# Mutations in a nanobody designed against a bacterial methylmalonyl-CoA epimerase

Target sequence: MSGRVAHIGIAVRDLDQAIELYATLLGREVGETVVLEDRHLRIASFDLDGCRVELLEGTAPDSTISRFLESRGPGIHHFCLTVPDIEAEIERLEQAGFRMIDHVPRTGADDGRIAFVHPHSTGGVLLELHQEG

Starting nanobody (VHH) sequence: QVQLQESGGGLVQPGGSLRLSCAASGSTYIIYLMGWYRQAPGKQRELVAAIYLEGSTNYADSVKGRFTISRDNAKNTVYLQMNSLKPEDTAVYYCTADLAEVLTGYWGQGTQVTVSS

This is the structural model for those sequences.
Amino acid sequence: MSGRVAHIGIAVRDLDQAIELYATLLGREVGETVVLEDRHLRIASFDLDGCRVELLEGTAPDSTISRFLESRGPGIHHFCLTVPDIEAEIERLEQAGFRMIDHVPRTGADDGRIAFVHPHSTGGVLLELHQEG
Amino acid sequence: QVQLQESGGGLVQPGGSLRLSCAASGSTYIIYLMGWYRQAPGKQRELVAAIYLEGSTNYADSVKGRFTISRDNAKNTVYLQMNSLKPEDTAVYYCTADLAEVLTGYWGQGTQVTVSS
Repeated sequence: MSGRVAHIGIAVRDLDQAIELYATLLGREVGETVVLEDRHLRIASFDLDGCRVELLEGTAPDSTISRFLESRGPGIHHFCLTVPDIEAEIERLEQAGFRMIDHVPRTGADDGRIAFVHPHSTGGVLLELHQEG
Repeated sequence: QVQLQESGGGLVQPGGSLRLSCAASGSTYIIYLMGWYRQAPGKQRELVAAIYLEGSTNYADSVKGRFTISRDNAKNTVYLQMNSLKPEDTAVYYCTADLAEVLTGYWGQGTQVTVSS
């Protein structure tokens, strides 16, 4: 792989407490905090030299993050790798015996291209491959 | 947007069995987590069972050993096999589906399960 970690999403129960914890842990000030009302989410981000650490809090019981917390507890929800050539990376991983959810890229939200690695092959971690559009 | 359609609810006697199904349609994103919640009259919704894309599961203590969740990823369909049903299992059961990339989740409209003599 010749890419980098674009971001890591971490599900937390209390965003304000998590901000204090991660600011100390990472030696960084928290960046922008975003509220996504339509998804019942609050997101606080830290920039680690181009890798974004995103703390994710559900603000209502029907938030996907609240459901994740209820079923799996706090922790890493997902991470995303930016790669320069997503078709080549899918082929490389398949040849190495990794199970892919997407055998061909699909269009992501930012007009980039994405593909997911099946979590059976990653030990249960949801991993997204992304190529900037 | 994702649409969730539950089926399989009904009236059953104590000790009986039901199998709930829920099909998700309309998503081009990966549904990494599917599950079942229930809500009895006057109570808050509670998690019954959840199943991740790779097959790991989580169950509420009150249903362990009696209920089994499974999913068919090719059909985006989740199932709940409910055995040894008790009157306390009477509730509306809601299907859920959660999308990873867009951090969006959905609820079904619910299906009634009634366990009564």

Residues are numbered sequentially along each chain, without an antibody numbering scheme. The site on the epimerase included a helical stretch (Thr64, Arg67, Phe68, Glu70, Ser71, Arg72), hydrophobic strand residues (Leu41, Leu56, Phe116, Leu126), and nearby Arg39, Ile101 and Pro119. The nanobody met it with all three CDRs and part of the framework.

All structures and effects on binding were computed, so they are plausible estimates rather than measurements. Each variant was made from, and compared with, the best design up to that point, called the incumbent.

## Y32S+A97G

The binder's Tyr32 (CDR1) lay against target Phe68, His77 and Leu126 and hydrogen-bonded to His77, while Ala97 (CDR3) only grazed target Arg67. With both shortened, predicted binding was much weaker, and no reliable pose emerged. Losing the ring probably left a hydrophobic hollow unfilled, although a more flexible CDR3 could also have contributed.

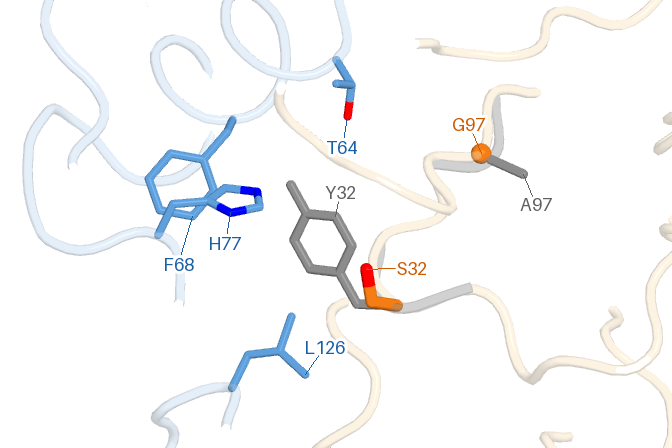
Y32S+A97G overlaid on the incumbent's pose near target Phe68, His77 and Leu126, with old side chains gray, new ones orange and target residues blue. Each close-up shows one of several predicted models, with close polar atoms joined by dashes; the text counts only contacts that most of the models share.

## I30V+T104L

Ile30 in the binder's CDR1 touched target Ile101, Arg106 and Phe116; Thr104 in CDR3 brushed target Arg39 and Thr64. Predicted affinity increased, and this variant became the incumbent.

Val30 kept only the Ile101 contact, whereas Leu104 rested on Arg39, whose aliphatic stem can support a nonpolar neighbor. The binder's Leu103 reached target Thr64, and its Tyr32 exchanged the His77 hydrogen bond for bonds to target Arg72 and the Gly124 backbone. Better CDR3 packing may explain the gain, but neither mutation was tested alone.

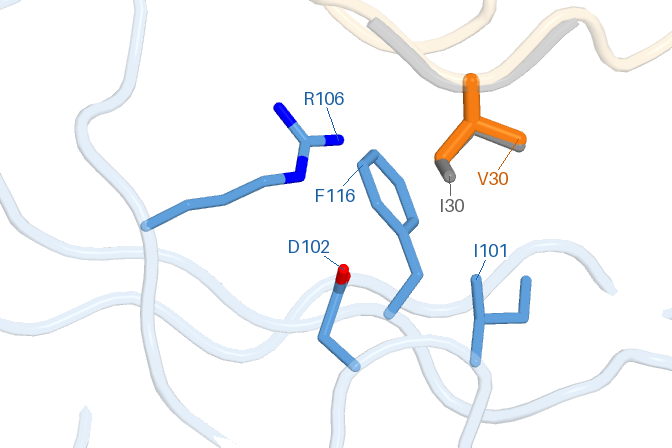
I30V beside target Ile101, Arg106 and Phe116.

## D98Y

The binder's Asp98 (CDR3) formed a salt bridge with target Arg67 and both touched and hydrogen-bonded to target Thr64. Tyrosine here was predicted to destabilize the complex severely, leaving its arrangement uncertain. A bulky neutral ring cannot replace the charge pair and may have crowded the helix.

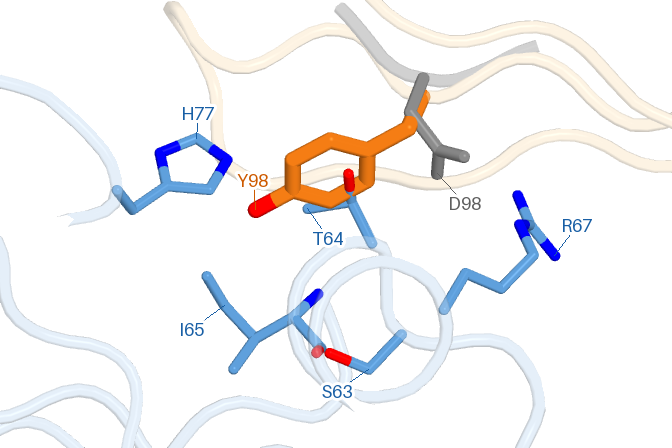
D98Y overlaid on the incumbent's pose, with target Thr64, Ile65 and Arg67.

## L53A

Leu53, in the binder's CDR2, sat against target Ile101 and Pro119. The alanine variant came out far behind in the prediction and could not be placed with confidence. A methyl group was presumably too short to cover these nonpolar residues.

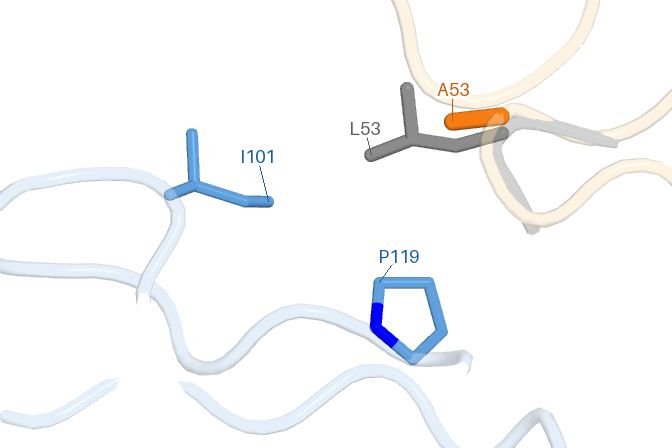
L53A overlaid on the incumbent's pose, next to target Ile101 and Pro119.

## E101L

In the incumbent, the binder's Glu101 (CDR3) leaned on target Phe116. Leucine made predicted binding much weaker, with no dependable pose. The contact does not explain this, since leucine ordinarily suits an aromatic partner. The carboxylate may have mattered for solvation or for attraction to nearby positive charge.

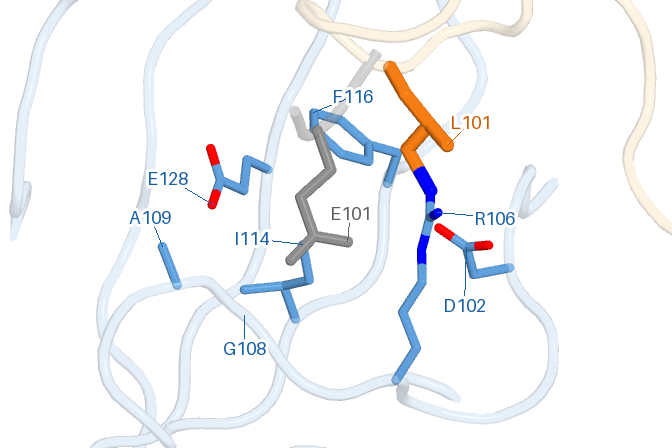
E101L among target Arg106, Ala109, Ile114 and Phe116.

## Y29F+A100P

The binder's Tyr29 (CDR1) made marginal contact with target Arg106, and Ala100 (CDR3) nestled against target Phe116 and Leu126. Predicted affinity decreased sharply, and the binding mode was unresolved. Proline restricts the backbone and removes an amide hydrogen, so it may have distorted CDR3, though the lost tyrosine hydroxyl could not be excluded as a cause.

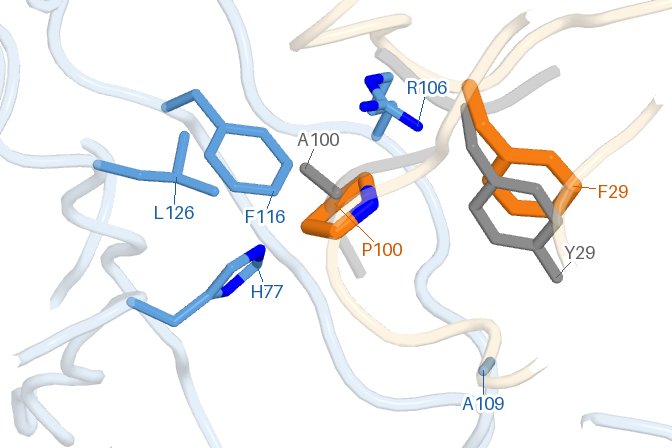
Y29F+A100P overlaid on the incumbent's pose, with target Arg106, Phe116 and Leu126.

## L33M+G105A

Leu33 in the binder's CDR1 rested on target Arg67, while Gly105 in CDR3 skimmed target Asp62, Thr64 and Arg67. The pair was predicted to destabilize the complex greatly, and no trustworthy pose resulted. Methionine may have fitted less well than branched leucine, or position 105 may have lacked room for a methyl group.

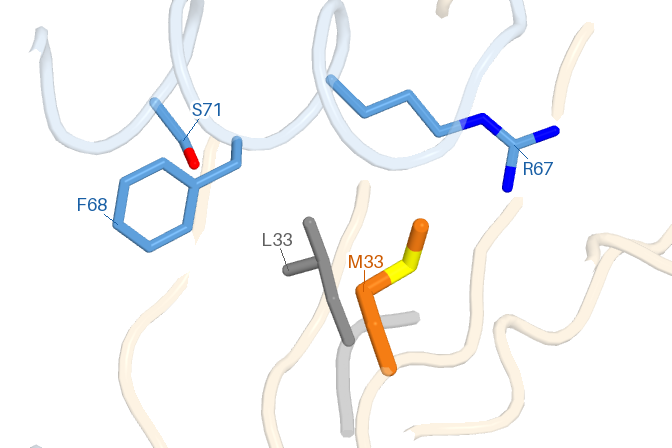
L33M beside target Arg67, Phe68 and Ser71.

## L33D+G105A

Here aspartate replaced the binder's Leu33, the neighbor of target Arg67, and alanine again replaced Gly105 near target Asp62 and Thr64. This variant fell far behind in the prediction, also without a settled pose. Offering Arg67 an acid was therefore no remedy. The shared G105A was a possible cause, but both variants also lacked the leucine.

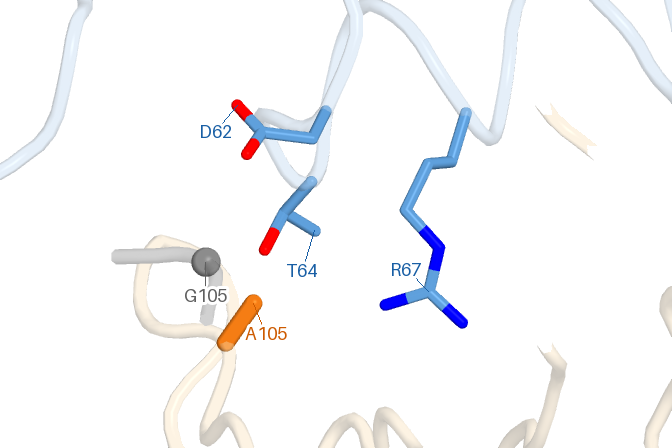
G105A near target Asp62, Thr64 and Arg67.

## Y32A+D98E

The binder's Tyr32 contacted target His77 and Leu126 and hydrogen-bonded to Arg72 and the Gly124 backbone. Its Asp98 engaged target Thr64 and Arg67. Predicted binding was far weaker after both substitutions, and the partners had no well-defined arrangement. Ring loss was again a plausible reason. Glutamate preserved the charge at 98, but its extra length might have misplaced the carboxylate.

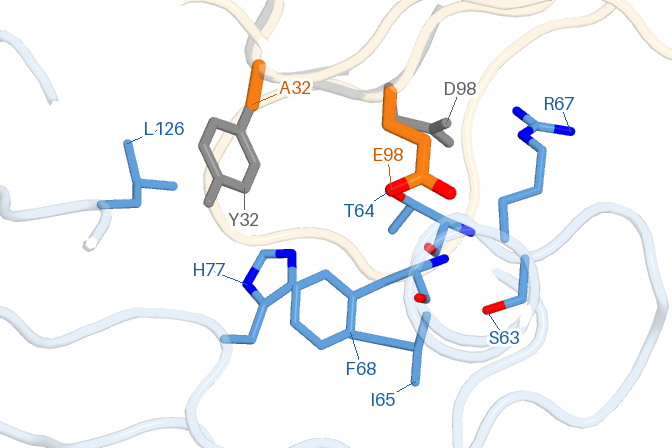
Y32A+D98E overlaid on the incumbent's pose, with target Thr64, Arg67, His77 and Leu126.

## T96S

Thr96, at the base of the binder's CDR3, lay against target Arg67. With serine, predicted affinity decreased. Ser96 still touched Arg67, and the binder's Ala97 backbone gained a hydrogen bond to it, but framework Tyr37 lost its bond to target Glu70. The threonine methyl may have helped hold the helix in position against the framework.

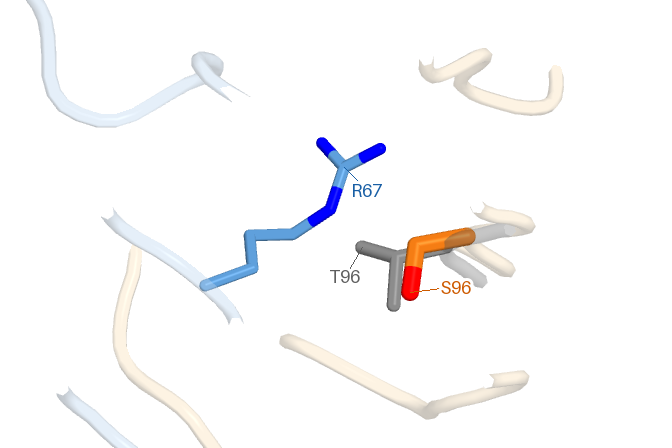
T96S next to target Arg67.

## Y52I+E101I

The binder's Tyr52 (CDR2) was packed against target Phe68 and Arg72 and hydrogen-bonded to Ser71, while its Glu101 touched target Phe116. Two isoleucines left the variant far behind in the prediction, with no credible pose. Either could have been responsible: one removed a flat aromatic surface, and the other resembled E101L.

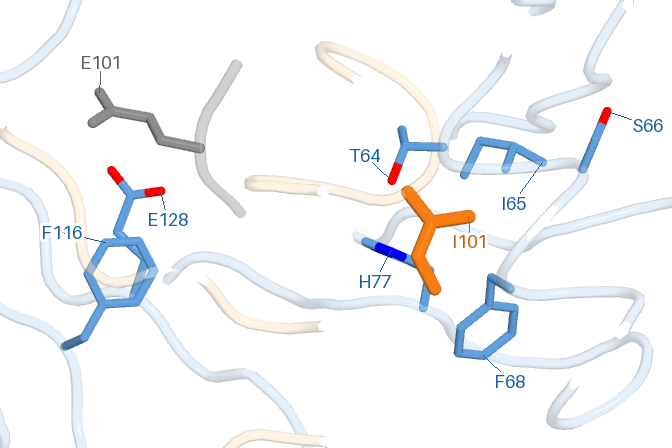
E101I overlaid on the incumbent's pose, with target Phe68, His77 and Phe116.

## Y52R

Arginine alone replaced the binder's Tyr52, which faced target Phe68, Ser71 and Arg72. This was predicted to destabilize the complex strongly, and its geometry became uncertain. The mutation probably both sacrificed ring packing and placed a positive charge beside Arg72.

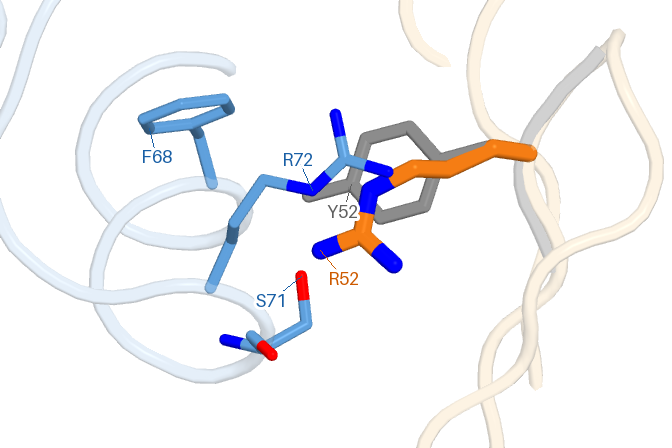
Y52R overlaid on the incumbent's pose, facing target Phe68, Ser71 and Arg72.

## A50S

Ala50 in the binder's CDR2 was just within reach of target Ser71. Serine gave much weaker predicted binding and no reliable placement. So slight a contact did not account for the result, though a hydroxyl might have disturbed the nanobody's own packing.

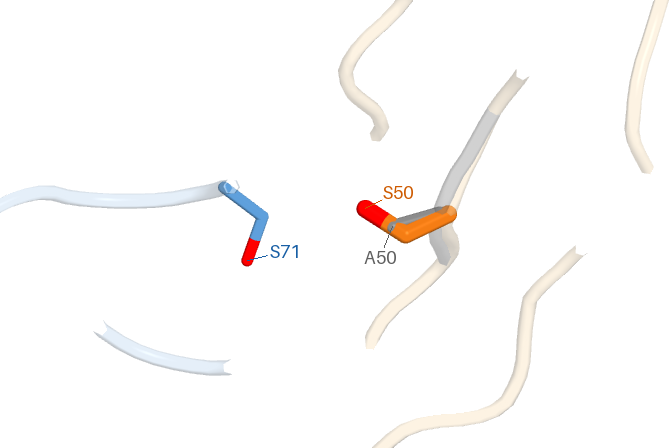
A50S overlaid on the incumbent's pose, near target Ser71.

## Y32F+Y52F

These mutations removed the hydroxyls of binder Tyr32, bonded to target Arg72 and Gly124, and binder Tyr52, bonded to target Ser71. The variant came out ahead in the prediction and became the incumbent.

Phe32 settled against target Phe68, Pro119 and Leu126, and Phe52 against Phe68, Ser71 and Arg72. The binder's Asp98 gained packing with target Arg67 but lost its hydrogen bond to Thr64, while its Leu47 lost contact with target Ser71 and its Asn58 lost a bond to that residue's backbone. The pair suggested that ring packing mattered more here than hydrogen bonds, perhaps because burying hydroxyls costs favorable interactions with water.

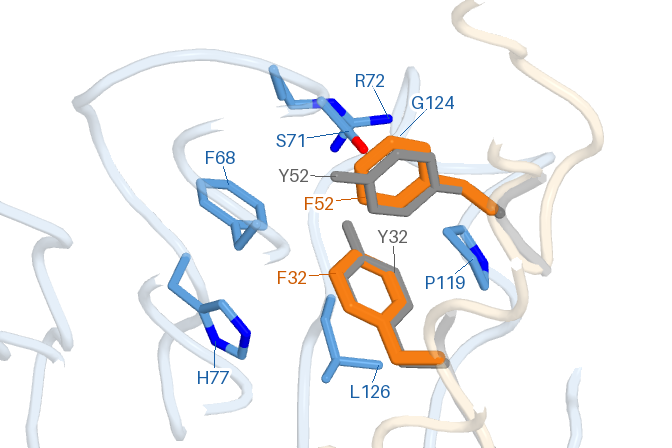
Y32F+Y52F with target Phe68, Ser71, Arg72, Pro119 and Leu126.

## V102E

The binder's Val102 (CDR3) hydrogen-bonded to target Arg39 through its backbone. Glutamate made predicted binding stronger, and the mutation was carried into the new incumbent.

Glu102 retained the backbone bond, added a salt bridge to Arg39 and touched target Ala109. The binder's Asn58 regained its bond to the target Ser71 backbone, and its Ala100 resumed contact with target Phe116. The likeliest benefit was the charge pair with an arginine that the backbone already held nearby.

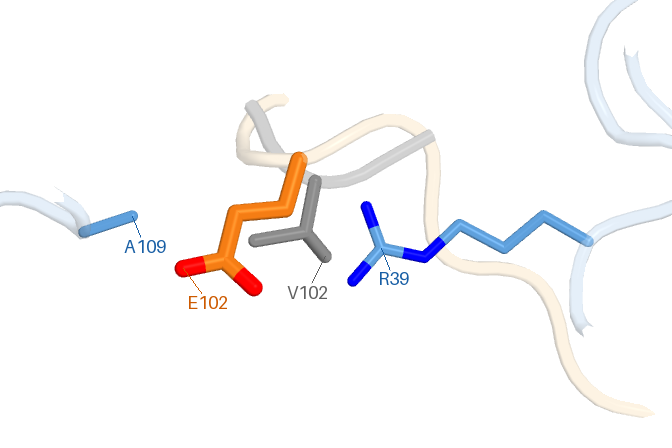
V102E beside target Arg39 and Ala109.

## Y29F+L104P

The binder's Tyr29 lay at the fringe of target Arg106, and its Leu104 rested on target Arg39. Predicted affinity decreased steeply. Phe29 packed against Arg106, Pro104 still touched Arg39, and binder Val30 reached target Phe116. However, binder Leu103 lost target Leu41 and Leu56, and Phe32 lost target Pro119. Proline may have bent CDR3 and withdrawn the adjacent leucine, although Y29F was never tested separately.

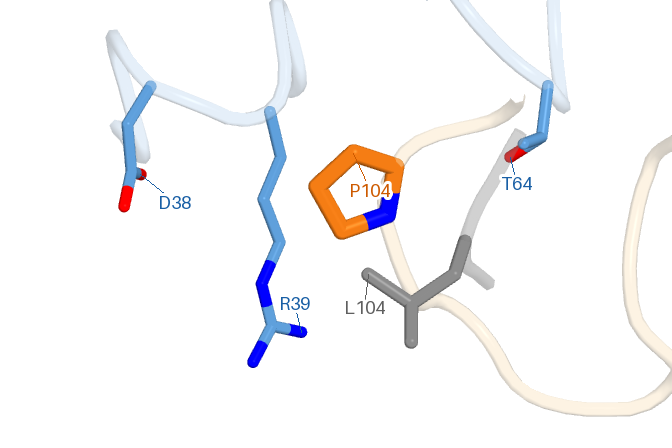
L104P near target Asp38, Arg39 and Thr64.

## F52W

Phe52 of the binder contacted target Phe68, Ser71 and Arg72. Tryptophan was predicted to destabilize the complex. Trp52 kept those partners, and binder Asp98 recovered its bond to target Thr64. Yet binder Phe32 and Leu33 lost contact with target Phe68 and Arg67, respectively, and binder Ser56 lost its hydrogen bond to target Arg72. The larger ring presumably pushed its neighbors away from the helix.

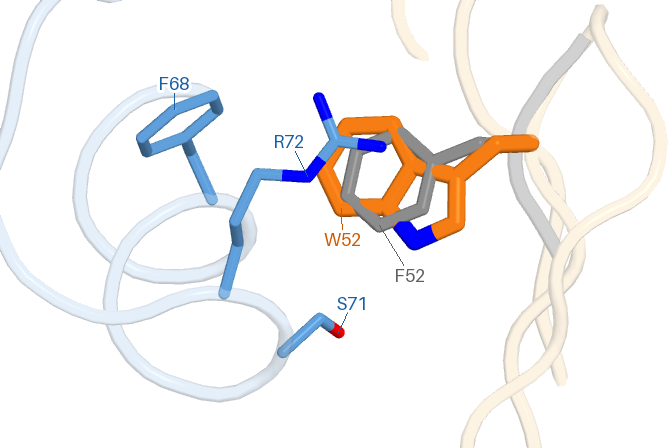
F52W against target Phe68, Ser71 and Arg72.

## The best design

The overall best design carried I30V+Y32F+Y52F+V102E+T104L. Its predicted binding was much stronger than that of the starting nanobody, and its interface was modelled with confidence.

Final nanobody sequence: QVQLQESGGGLVQPGGSLRLSCAASGSTYVIFLMGWYRQAPGKQRELVAAIFLEGSTNYADSVKGRFTISRDNAKNTVYLQMNSLKPEDTAVYYCTADLAEELLGYWGQGTQVTVSS

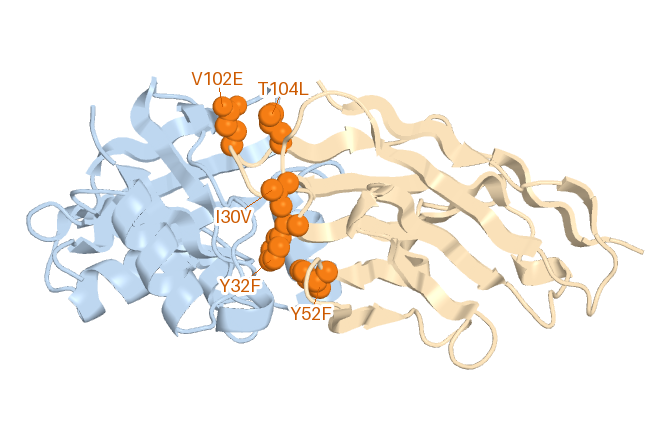
The whole final complex, with the target pale blue, the binder pale orange and side chains that differ from the start as orange spheres.

## What the predictions favored at this site

The predictions favored single aromatic rings at binder positions 32 and 52, both against target Phe68, with paired phenylalanines ahead of tyrosines. Leucine at binder position 53 covered target Ile101 and Pro119, and leucine at 103 covered target Leu41 and Leu56. Smaller residues were preferred elsewhere on the binder: threonine over serine at 96, and alanine over serine at 50.

Acidic binder residues met the target's arginines. Asp98 paired with Arg67, Glu102 with Arg39, and Glu54, which was never varied, with Arg72. Binder Glu101 was also favored over leucine despite having no salt bridge.

The predictions argued against shortening binder position 53, putting tyrosine at 98, or putting arginine or tryptophan at 52. Small residues at 32, isoleucine at 52 or 101, prolines at 100 or 104, phenylalanine at 29, and changes to Leu33, Ala97 or Gly105 also accompanied large predicted losses, as did glutamate at 98. These occurred only in combinations, so their individual costs remained uncertain.